Minibinder mutations against a STAS/SEC14 domain protein

The starting design was a 63-residue minibinder with three helices and an acidic tail, modelled against a STAS/SEC14 domain-containing protein from Actinomycetota. It sat mainly on its second helix and the loop leading into it, with the end of the third helix and the tail also reaching the target. All structures and binding outcomes here were estimated by computation, and none was measured.

Target sequence: MFDSINLRDEPVPDLLVVVRLGSNTLLDEHLAKSTAECHARWGIWGFSVLEVPGGDFDALARLRPIVTTRRRLLVAHGADLVASGFPLLPTLDGPHWTVTLAAPTVEVFAEVRSHFEGPIENPAWIGRPPPVA

Starting binder: QTIAERLERIAEFADPQEADMFFDQLLREFRRDRGLSDEEYDRVKREAYRKFRKVFSDDDDDD

In the loop, binder Asp15 formed a salt bridge with target Arg20 and hydrogen bonds with target Ser34 and Ser48. Along helix 2, binder Gln17 lay against the target's strands, Met21 and Phe22 met target Leu92, and Asp20 and Asp24 paired with target Arg64. Each trial mutated the best binder so far, called the reference, and was compared with it.

1. The binder bearing Asp15 to Phe was predicted to engage the target less tightly than the reference. The aspartate had tied the loop to target Arg20, Ser34 and Ser48, and a phenyl ring can supply neither its charge nor its hydrogen bonds. The variant could not be placed reliably, so the loss of this polar anchor is an inferred cause. Asp15 stayed.

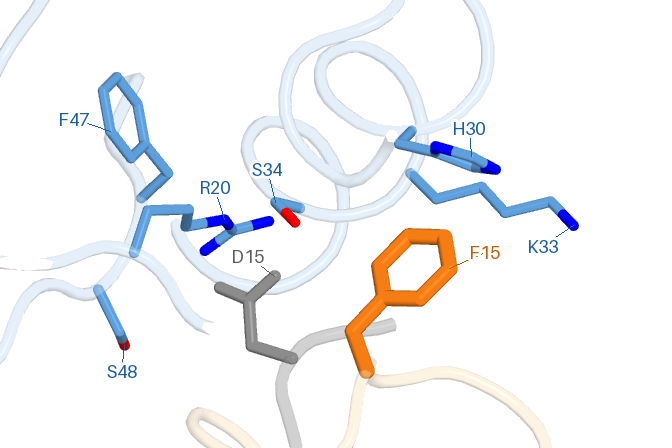
Asp15 to Phe near target Arg20, Ser34 and Ser48, with the old side chain in grey, the new one in orange and target residues in blue. Each close-up shows one of several predicted models, with close polar atoms joined by dashes; the discussion ignores those that don't recur across predictions.

2. With Phe13 to Arg and Val55 to Ile, the predicted interaction was essentially unaffected. In the loop, Phe13 had only grazed target Glu37 and Arg41, whereas the arginine rested on Glu37. In helix 3, Ile55 merely brushed target Arg70, losing the backbone hydrogen bond Val55 had made to it. These changes may have been minor or may have cancelled, and neither was kept.

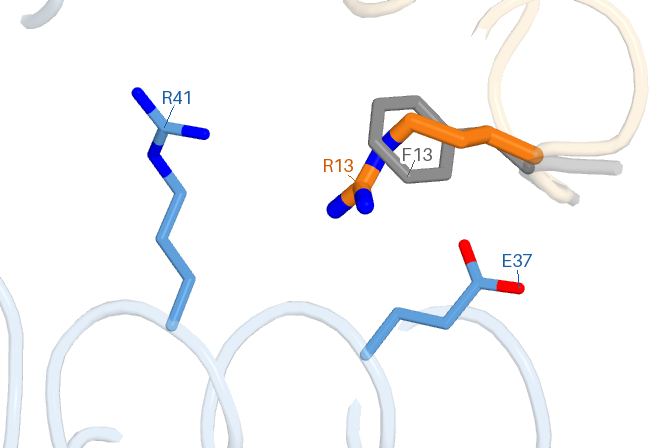
Phe13 to Arg, with target Glu37 and Arg41.

3. Under Arg53 to Val, the predicted affinity moved upward, and this became the reference. The helix 3 arginine had scarcely reached target Pro129, and the valine found no consistent partner, although binder Pro16 gained contact with target Leu21. The contacts do little to explain the improvement. Removing a positive charge may have suited a target surface rich in arginine.

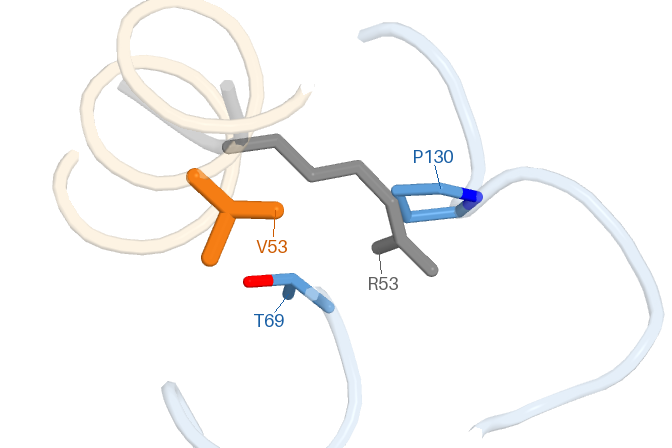
Arg53 to Val near target Thr69 and Pro130, with the old binder superimposed on the new pose.

4. The binder carrying Phe13 to Lys and Pro16 to Leu was expected to bind less tightly than the reference. At the start of helix 2, Leu16 added target Ile66 to the proline's partners, Leu21 and Arg70, while Lys13 only skimmed target Lys33. However, the pose shifted, and binder Ala14 lost its contact with target Lys33 and its backbone hydrogen bonds to target His30 and Glu37. That probably outweighed the extra packing. Either mutation could have been responsible, and both were dropped.

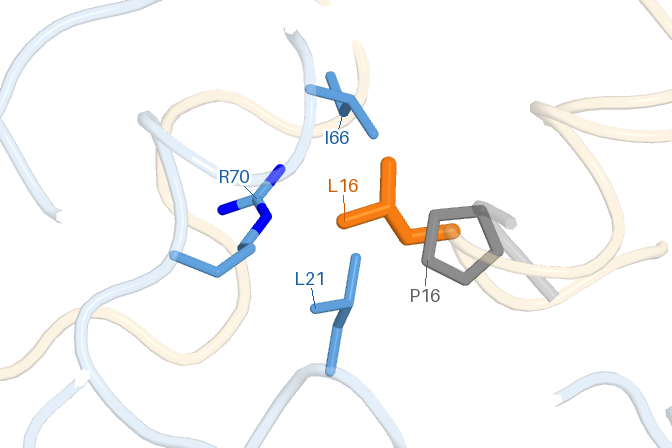
Pro16 to Leu, with target Leu21, Ile66 and Arg70.

5. Under Gln17 to Ala, the interaction was predicted to be disfavoured. The glutamine had reached from helix 2 across target Leu21, Ser48 and Leu50, hydrogen bonding to the Ser48 backbone. Alanine touched only Leu50, and binder Asp59 also left target Arg70. In this background, the shorter side chain apparently gave up useful contact with the strands. The reference was unchanged.

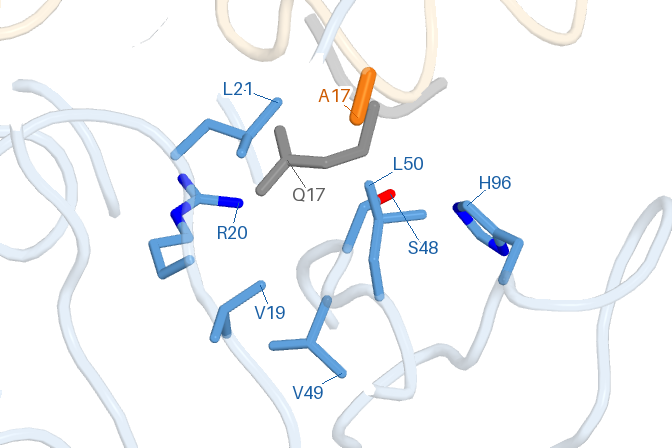
Gln17 to Ala, with target Leu21, Ser48 and Leu50.

6. Under Pro16 to Ile and Met21 to Ile, the computed affinity rose, and both were carried forward. Ile16 covered target Ile66 as well as Leu21 and Arg70. Ile21 kept the methionine's contacts with target Leu92 and His96, exchanging Arg64 for Asp93. Binder Glu18 also gained target Leu92, and binder Tyr49 reached target Pro129. Branched hydrocarbon side chains plausibly suited these partly hydrophobic patches. Their separate shares are unknown, and reaching Ile66 was no guarantee, since Leu16 had done that too.

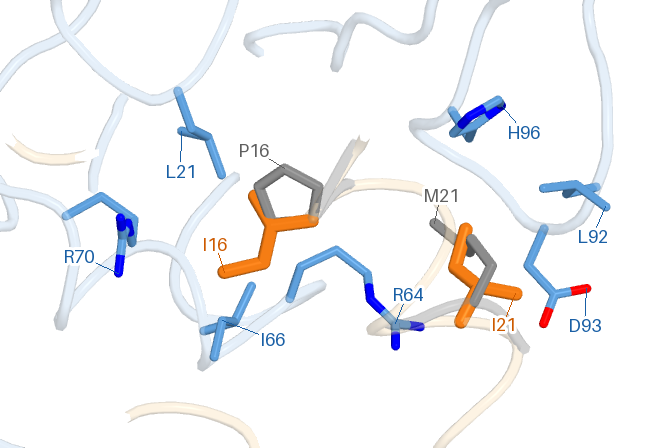
Met21 to Ile and Pro16 to Ile, with target Leu21, Ile66, Arg70, Leu92, Asp93 and His96.

7. The binder bearing Asp15 to His and Lys45 to Val was modelled as engaging less tightly than the reference. His15 lay against target Arg20, Leu21 and Thr25 and hydrogen bonded to the Leu21 backbone, but lacked the aspartate's salt bridge and serine hydrogen bonds. Binder Glu18 also lost its salt bridge to target Arg41. Position 45, in helix 3, had no lasting contact either way, so the missing carboxylate at 15 was the likelier cause, as in trial 1. Neither mutation was retained.

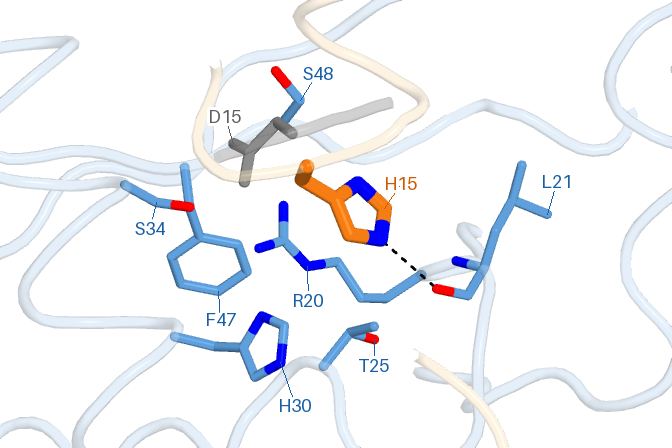
Asp15 to His, with target Arg20, Leu21, Thr25, Ser34 and Ser48.

8. With Asp61 to Leu, the modelled interaction was disfavoured. This tail aspartate had been loosely associated with target Ser23, Asn24 and Arg72, whereas leucine settled on target Thr69 and Arg70. Binder Asp60 gained hydrogen bonds to target Ser23, while binder Tyr49 left target Pro129. The contacts give no clear reason for the decline, though a negative charge may be useful near target Arg70, Arg71 and Arg72. Asp61 remained.

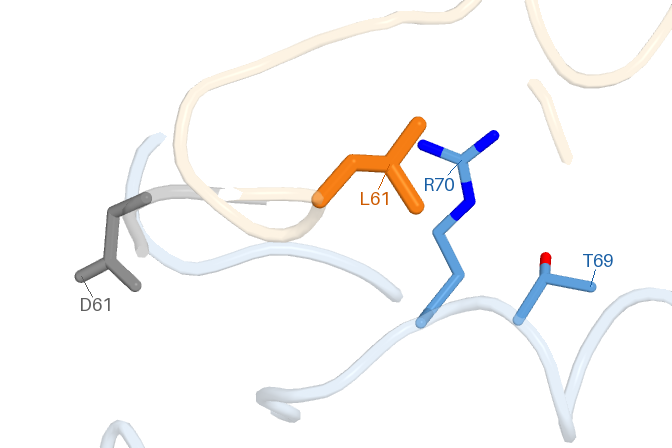
Asp61 to Leu near target Thr69 and Arg70, with the old binder superimposed on the new pose.

9. Under Glu18 to Lys and Asp42 to Arg, the predicted affinity moved upward, giving a new reference. In helix 2, Glu18 had paired with target Arg41 but also sat close to the like charge of target Glu37. Lys18 lay along target Trp42 and Leu92 and hydrogen bonded to target Ser48. In helix 3, binder Arg42 reached target Val132, where the aspartate had had no regular partner. Binder Arg6 and Phe13 also gained target Met1 and Phe2, respectively. Relief of repulsion may have repaid the lost salt bridge, but neither mutation was tried alone.

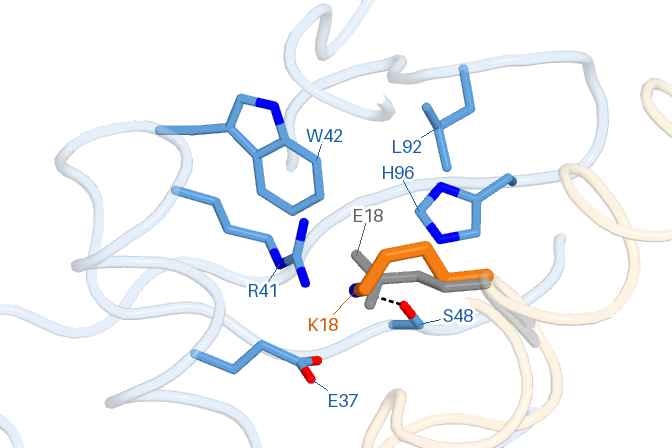
Glu18 to Lys, with target Glu37, Arg41, Trp42, Ser48 and Leu92.

10. The binder bearing Ile16 to Glu, Gln17 to Glu, Ile21 to Leu and Arg42 to Asp was predicted to engage far less tightly than the reference. Glu16 and Glu17 formed salt bridges with target Arg70 and Arg20, respectively, but position 16 lost target Ile66. Leu21 of the binder traded target Asp93 for Arg64, and Asp42 hardly reached target Val132. Binder Asp15 now lay near target Glu37. Crowded negative charge and poorer packing may both have contributed, and the new salt bridges did not compensate. All four were discarded.

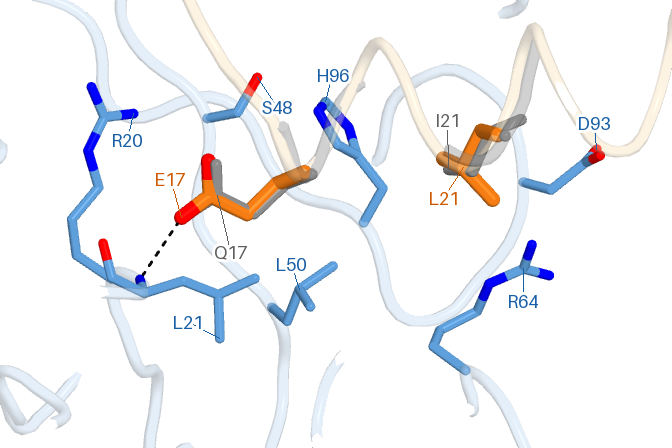
Gln17 to Glu and Ile21 to Leu, with target Arg20, Leu21, Ser48, Arg64, Asp93 and His96.

11. Under Ile21 to Met and Phe52 to Val, the interaction was predicted to be strongly disfavoured. Methionine kept the isoleucine's partners and added target Arg64, but Val52 in helix 3 lost the ring's contact with target Ile66. Binder Ala14 and Asp15 also let go of target Ser34. Since earlier references had accommodated Met21, losing the large hydrophobic residue at 52 was the stronger suspect, though it was not isolated. The reference stood.

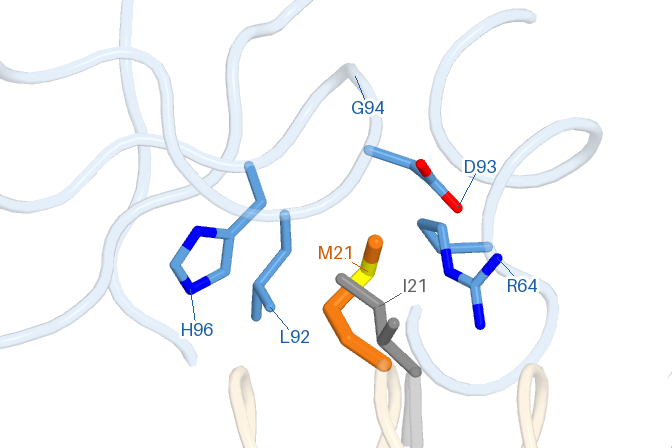
Ile21 to Met, with target Arg64, Leu92, Asp93 and His96.

12. Under Tyr49 to Phe, the expected affinity moved downward. The tyrosine in helix 3 had packed against target Ile66 and hydrogen bonded to its backbone. Without the hydroxyl, the ring spread over target Pro65, Ile66, Thr69 and Pro130, while binder Lys18 lost target Ser48 and binder Arg42 lost target Val132. In this setting, broader packing seemingly did not repay those losses and the missing hydrogen bond. Tyr49 was left in place.

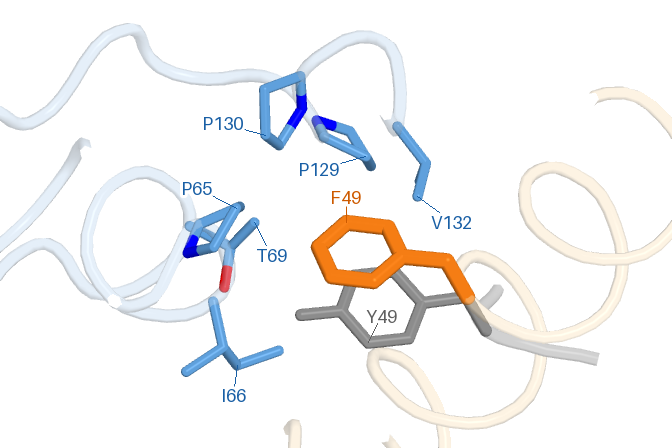
Tyr49 to Phe, with target Pro65, Ile66, Thr69 and Pro130.

13. The binder with Lys18 to Ile was computed to hold the target less tightly than the reference. Isoleucine kept target Trp42 and Leu92 and also touched Ser48 and His96, but could not hydrogen bond to Ser48. Binder Arg6 lost target Met1 as well. Lysine probably suited this site by combining a hydrocarbon stem for packing with a positive, hydrogen-bonding tip near target Glu37, and it was retained.

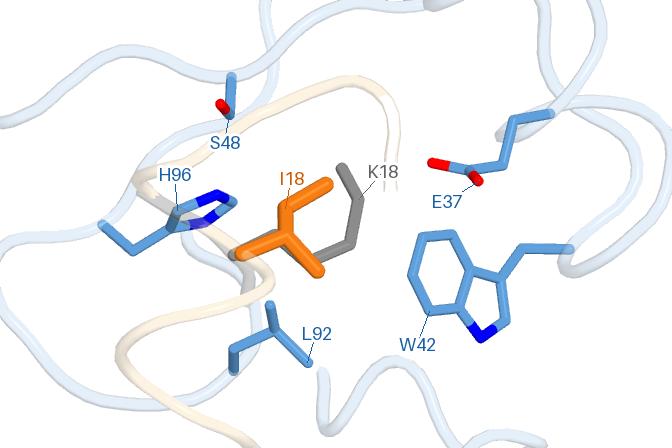
Lys18 to Ile, with target Glu37, Trp42, Ser48, Leu92 and His96.

14. With Gln17 to Met and Phe22 to Lys, the interaction was expected to be disfavoured. Met17 extended the glutamine's footprint to target Arg20 and Val49, but binder Asp15 lost a hydrogen bond to target Ser48. Lys22 formed a salt bridge with target Asp3 while abandoning Phe2, Trp42 and Leu92, the target cluster on which the phenylalanine had rested. An exposed ion pair was probably a poor exchange for that packing, though Met17 may have shared the cost. Neither went forward.

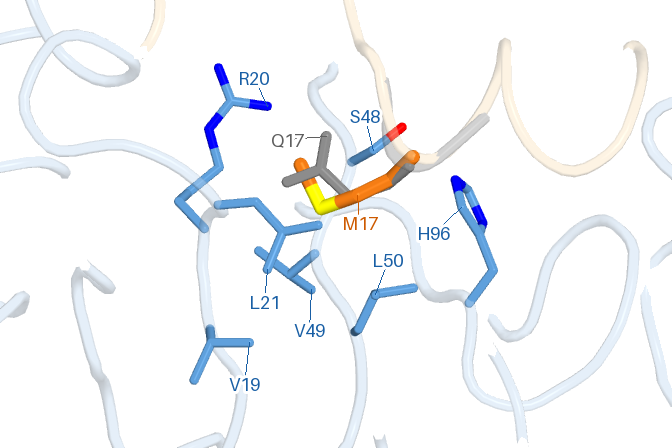
Gln17 to Met, with target Arg20, Leu21, Ser48, Val49 and Leu50.

15. Under Arg6 to Ser, Phe22 to Leu, Phe56 to Tyr and Asp62 to Asn, the modelled affinity fell. Ser6 in helix 1 lost target Met1, and Leu22 kept target Phe2 but not Trp42 or Leu92. Tyr56 preserved the backbone hydrogen bond to target Arg70, and position 62 in the tail stayed peripheral. The result again suggested a need for the ring at 22, without separating it from the other mutations. None was kept.

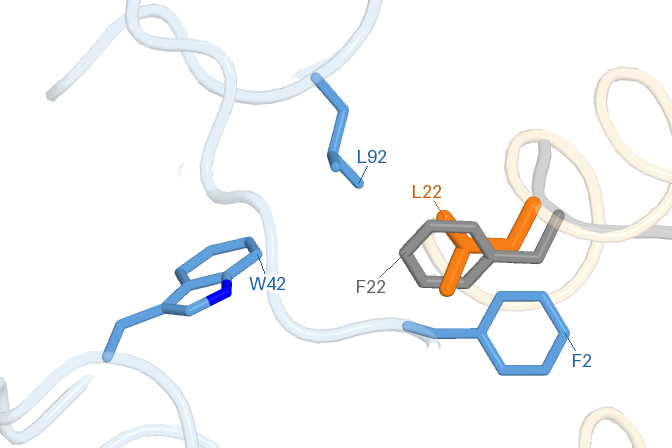
Phe22 to Leu, with target Phe2, Trp42 and Leu92.

16. The binder bearing Ile16 to Ser and Ile21 to Ala was predicted to engage much less tightly than the reference. No dependable pose emerged, so new contacts could not be assigned. Ile16 had covered target Leu21, Ile66 and Arg70, and Ile21 had covered target Leu92, Asp93 and His96. Shrinking both presumably removed much of the hydrophobic footing of helix 2, and the isoleucines stayed.

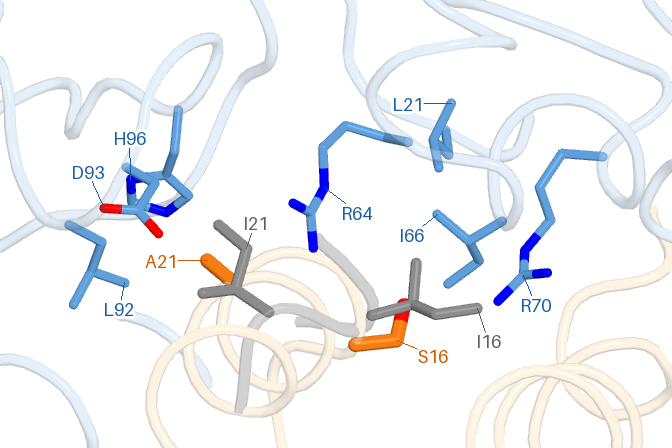
Ile21 to Ala and Ile16 to Ser, with target Leu21, Ile66, Arg70, Leu92, Asp93 and His96.

17. Under Gln17 to Ala, Lys45 to Tyr, Tyr49 to Phe and Asp58 to Gly, the interaction was predicted to be favoured, and all four entered the reference. Ala17 again touched only target Leu50, while Phe49 lay on target Ile66 and Thr69 without the tyrosine's hydrogen bond. Tyr45 had no consistent partner, and Gly58 kept the aspartate's backbone hydrogen bond to target Asn24. Binder Asp20 and Asp59 gained hydrogen bonds to target Arg64 and His30, respectively, though binder Asp24 lost its salt bridge to Arg64. Ala17 and Phe49 had each fared worse alone, so context evidently mattered. Glycine may have let the tail settle better, but the contacts do not identify a cause.

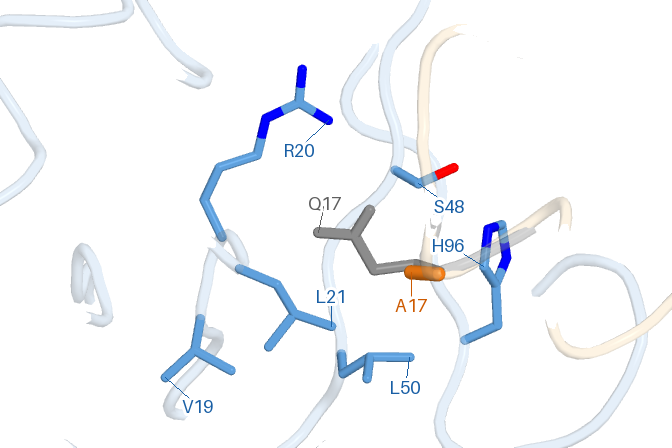
Gln17 to Ala, with target Arg20, Leu21, Ser48 and Leu50.

18. Under Arg6 to Tyr and Ala17 to Glu, the predicted affinity moved downward. Glu17 formed a salt bridge with target Arg20, hydrogen bonded to the backbone of target Leu21 and lay more broadly on the strands. However, Tyr6 lost target Met1, binder Ile10 and Phe22 lost target Phe2 and Trp42, respectively, and binder Asp15 again approached target Glu37. As in trial 10, a second acid beside Asp15 may have disturbed the loop, although the loosening of helix 1 could equally be responsible. Both mutations were dropped.

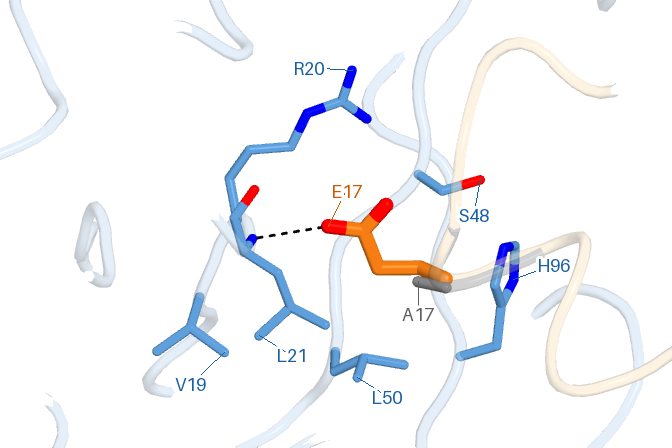
Ala17 to Glu, with target Arg20, Leu21, Ser48 and Leu50.

The best design overall came from trial 17, with a confidently modelled interface and far better predicted binding than the start. It carried Pro16 to Ile, Gln17 to Ala, Glu18 to Lys, Met21 to Ile, Asp42 to Arg, Lys45 to Tyr, Tyr49 to Phe, Arg53 to Val and Asp58 to Gly.

Final binder: QTIAERLERIAEFADIAKADIFFDQLLREFRRDRGLSDEEYRRVYREAFRKFVKVFSGDDDDD

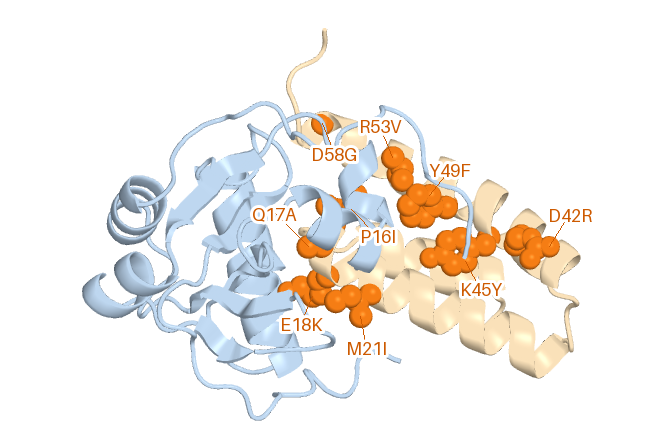
The whole final complex, with the target in pale blue, the binder in pale orange and side chains that differ from the start as orange spheres.

For this target, the predictions favoured a polar anchor flanked by hydrophobic packing. The anchor was binder Asp15, held by target Arg20, Ser34 and Ser48. In helix 2 they favoured isoleucine at 16 against target Leu21 and Ile66, isoleucine at 21 against target Leu92 and His96, and phenylalanine at 22 against target Phe2, Trp42 and Leu92, although these preferences came from combined mutations. Position 18 did best with lysine, which could both pack and hydrogen bond. The favoured design also placed binder Arg6 on target Met1, aromatic rings at 49 and 52 on target Ile66, a valine at 53 by target Thr69, and an acidic tail along target Ser23, Asn24, Arg71 and Arg72. Alanine at 17 and phenylalanine at 49 were favoured only in combination with other changes.

The predictions argued against replacing Asp15, shrinking the hydrophobic residues at 16, 21, 22 and 52, placing another acid next to the anchor, or putting leucine at 61 in the tail. Extra contacts and salt bridges repeatedly failed to improve predicted binding when existing packing or the loop's hydrogen bonds were lost along the way.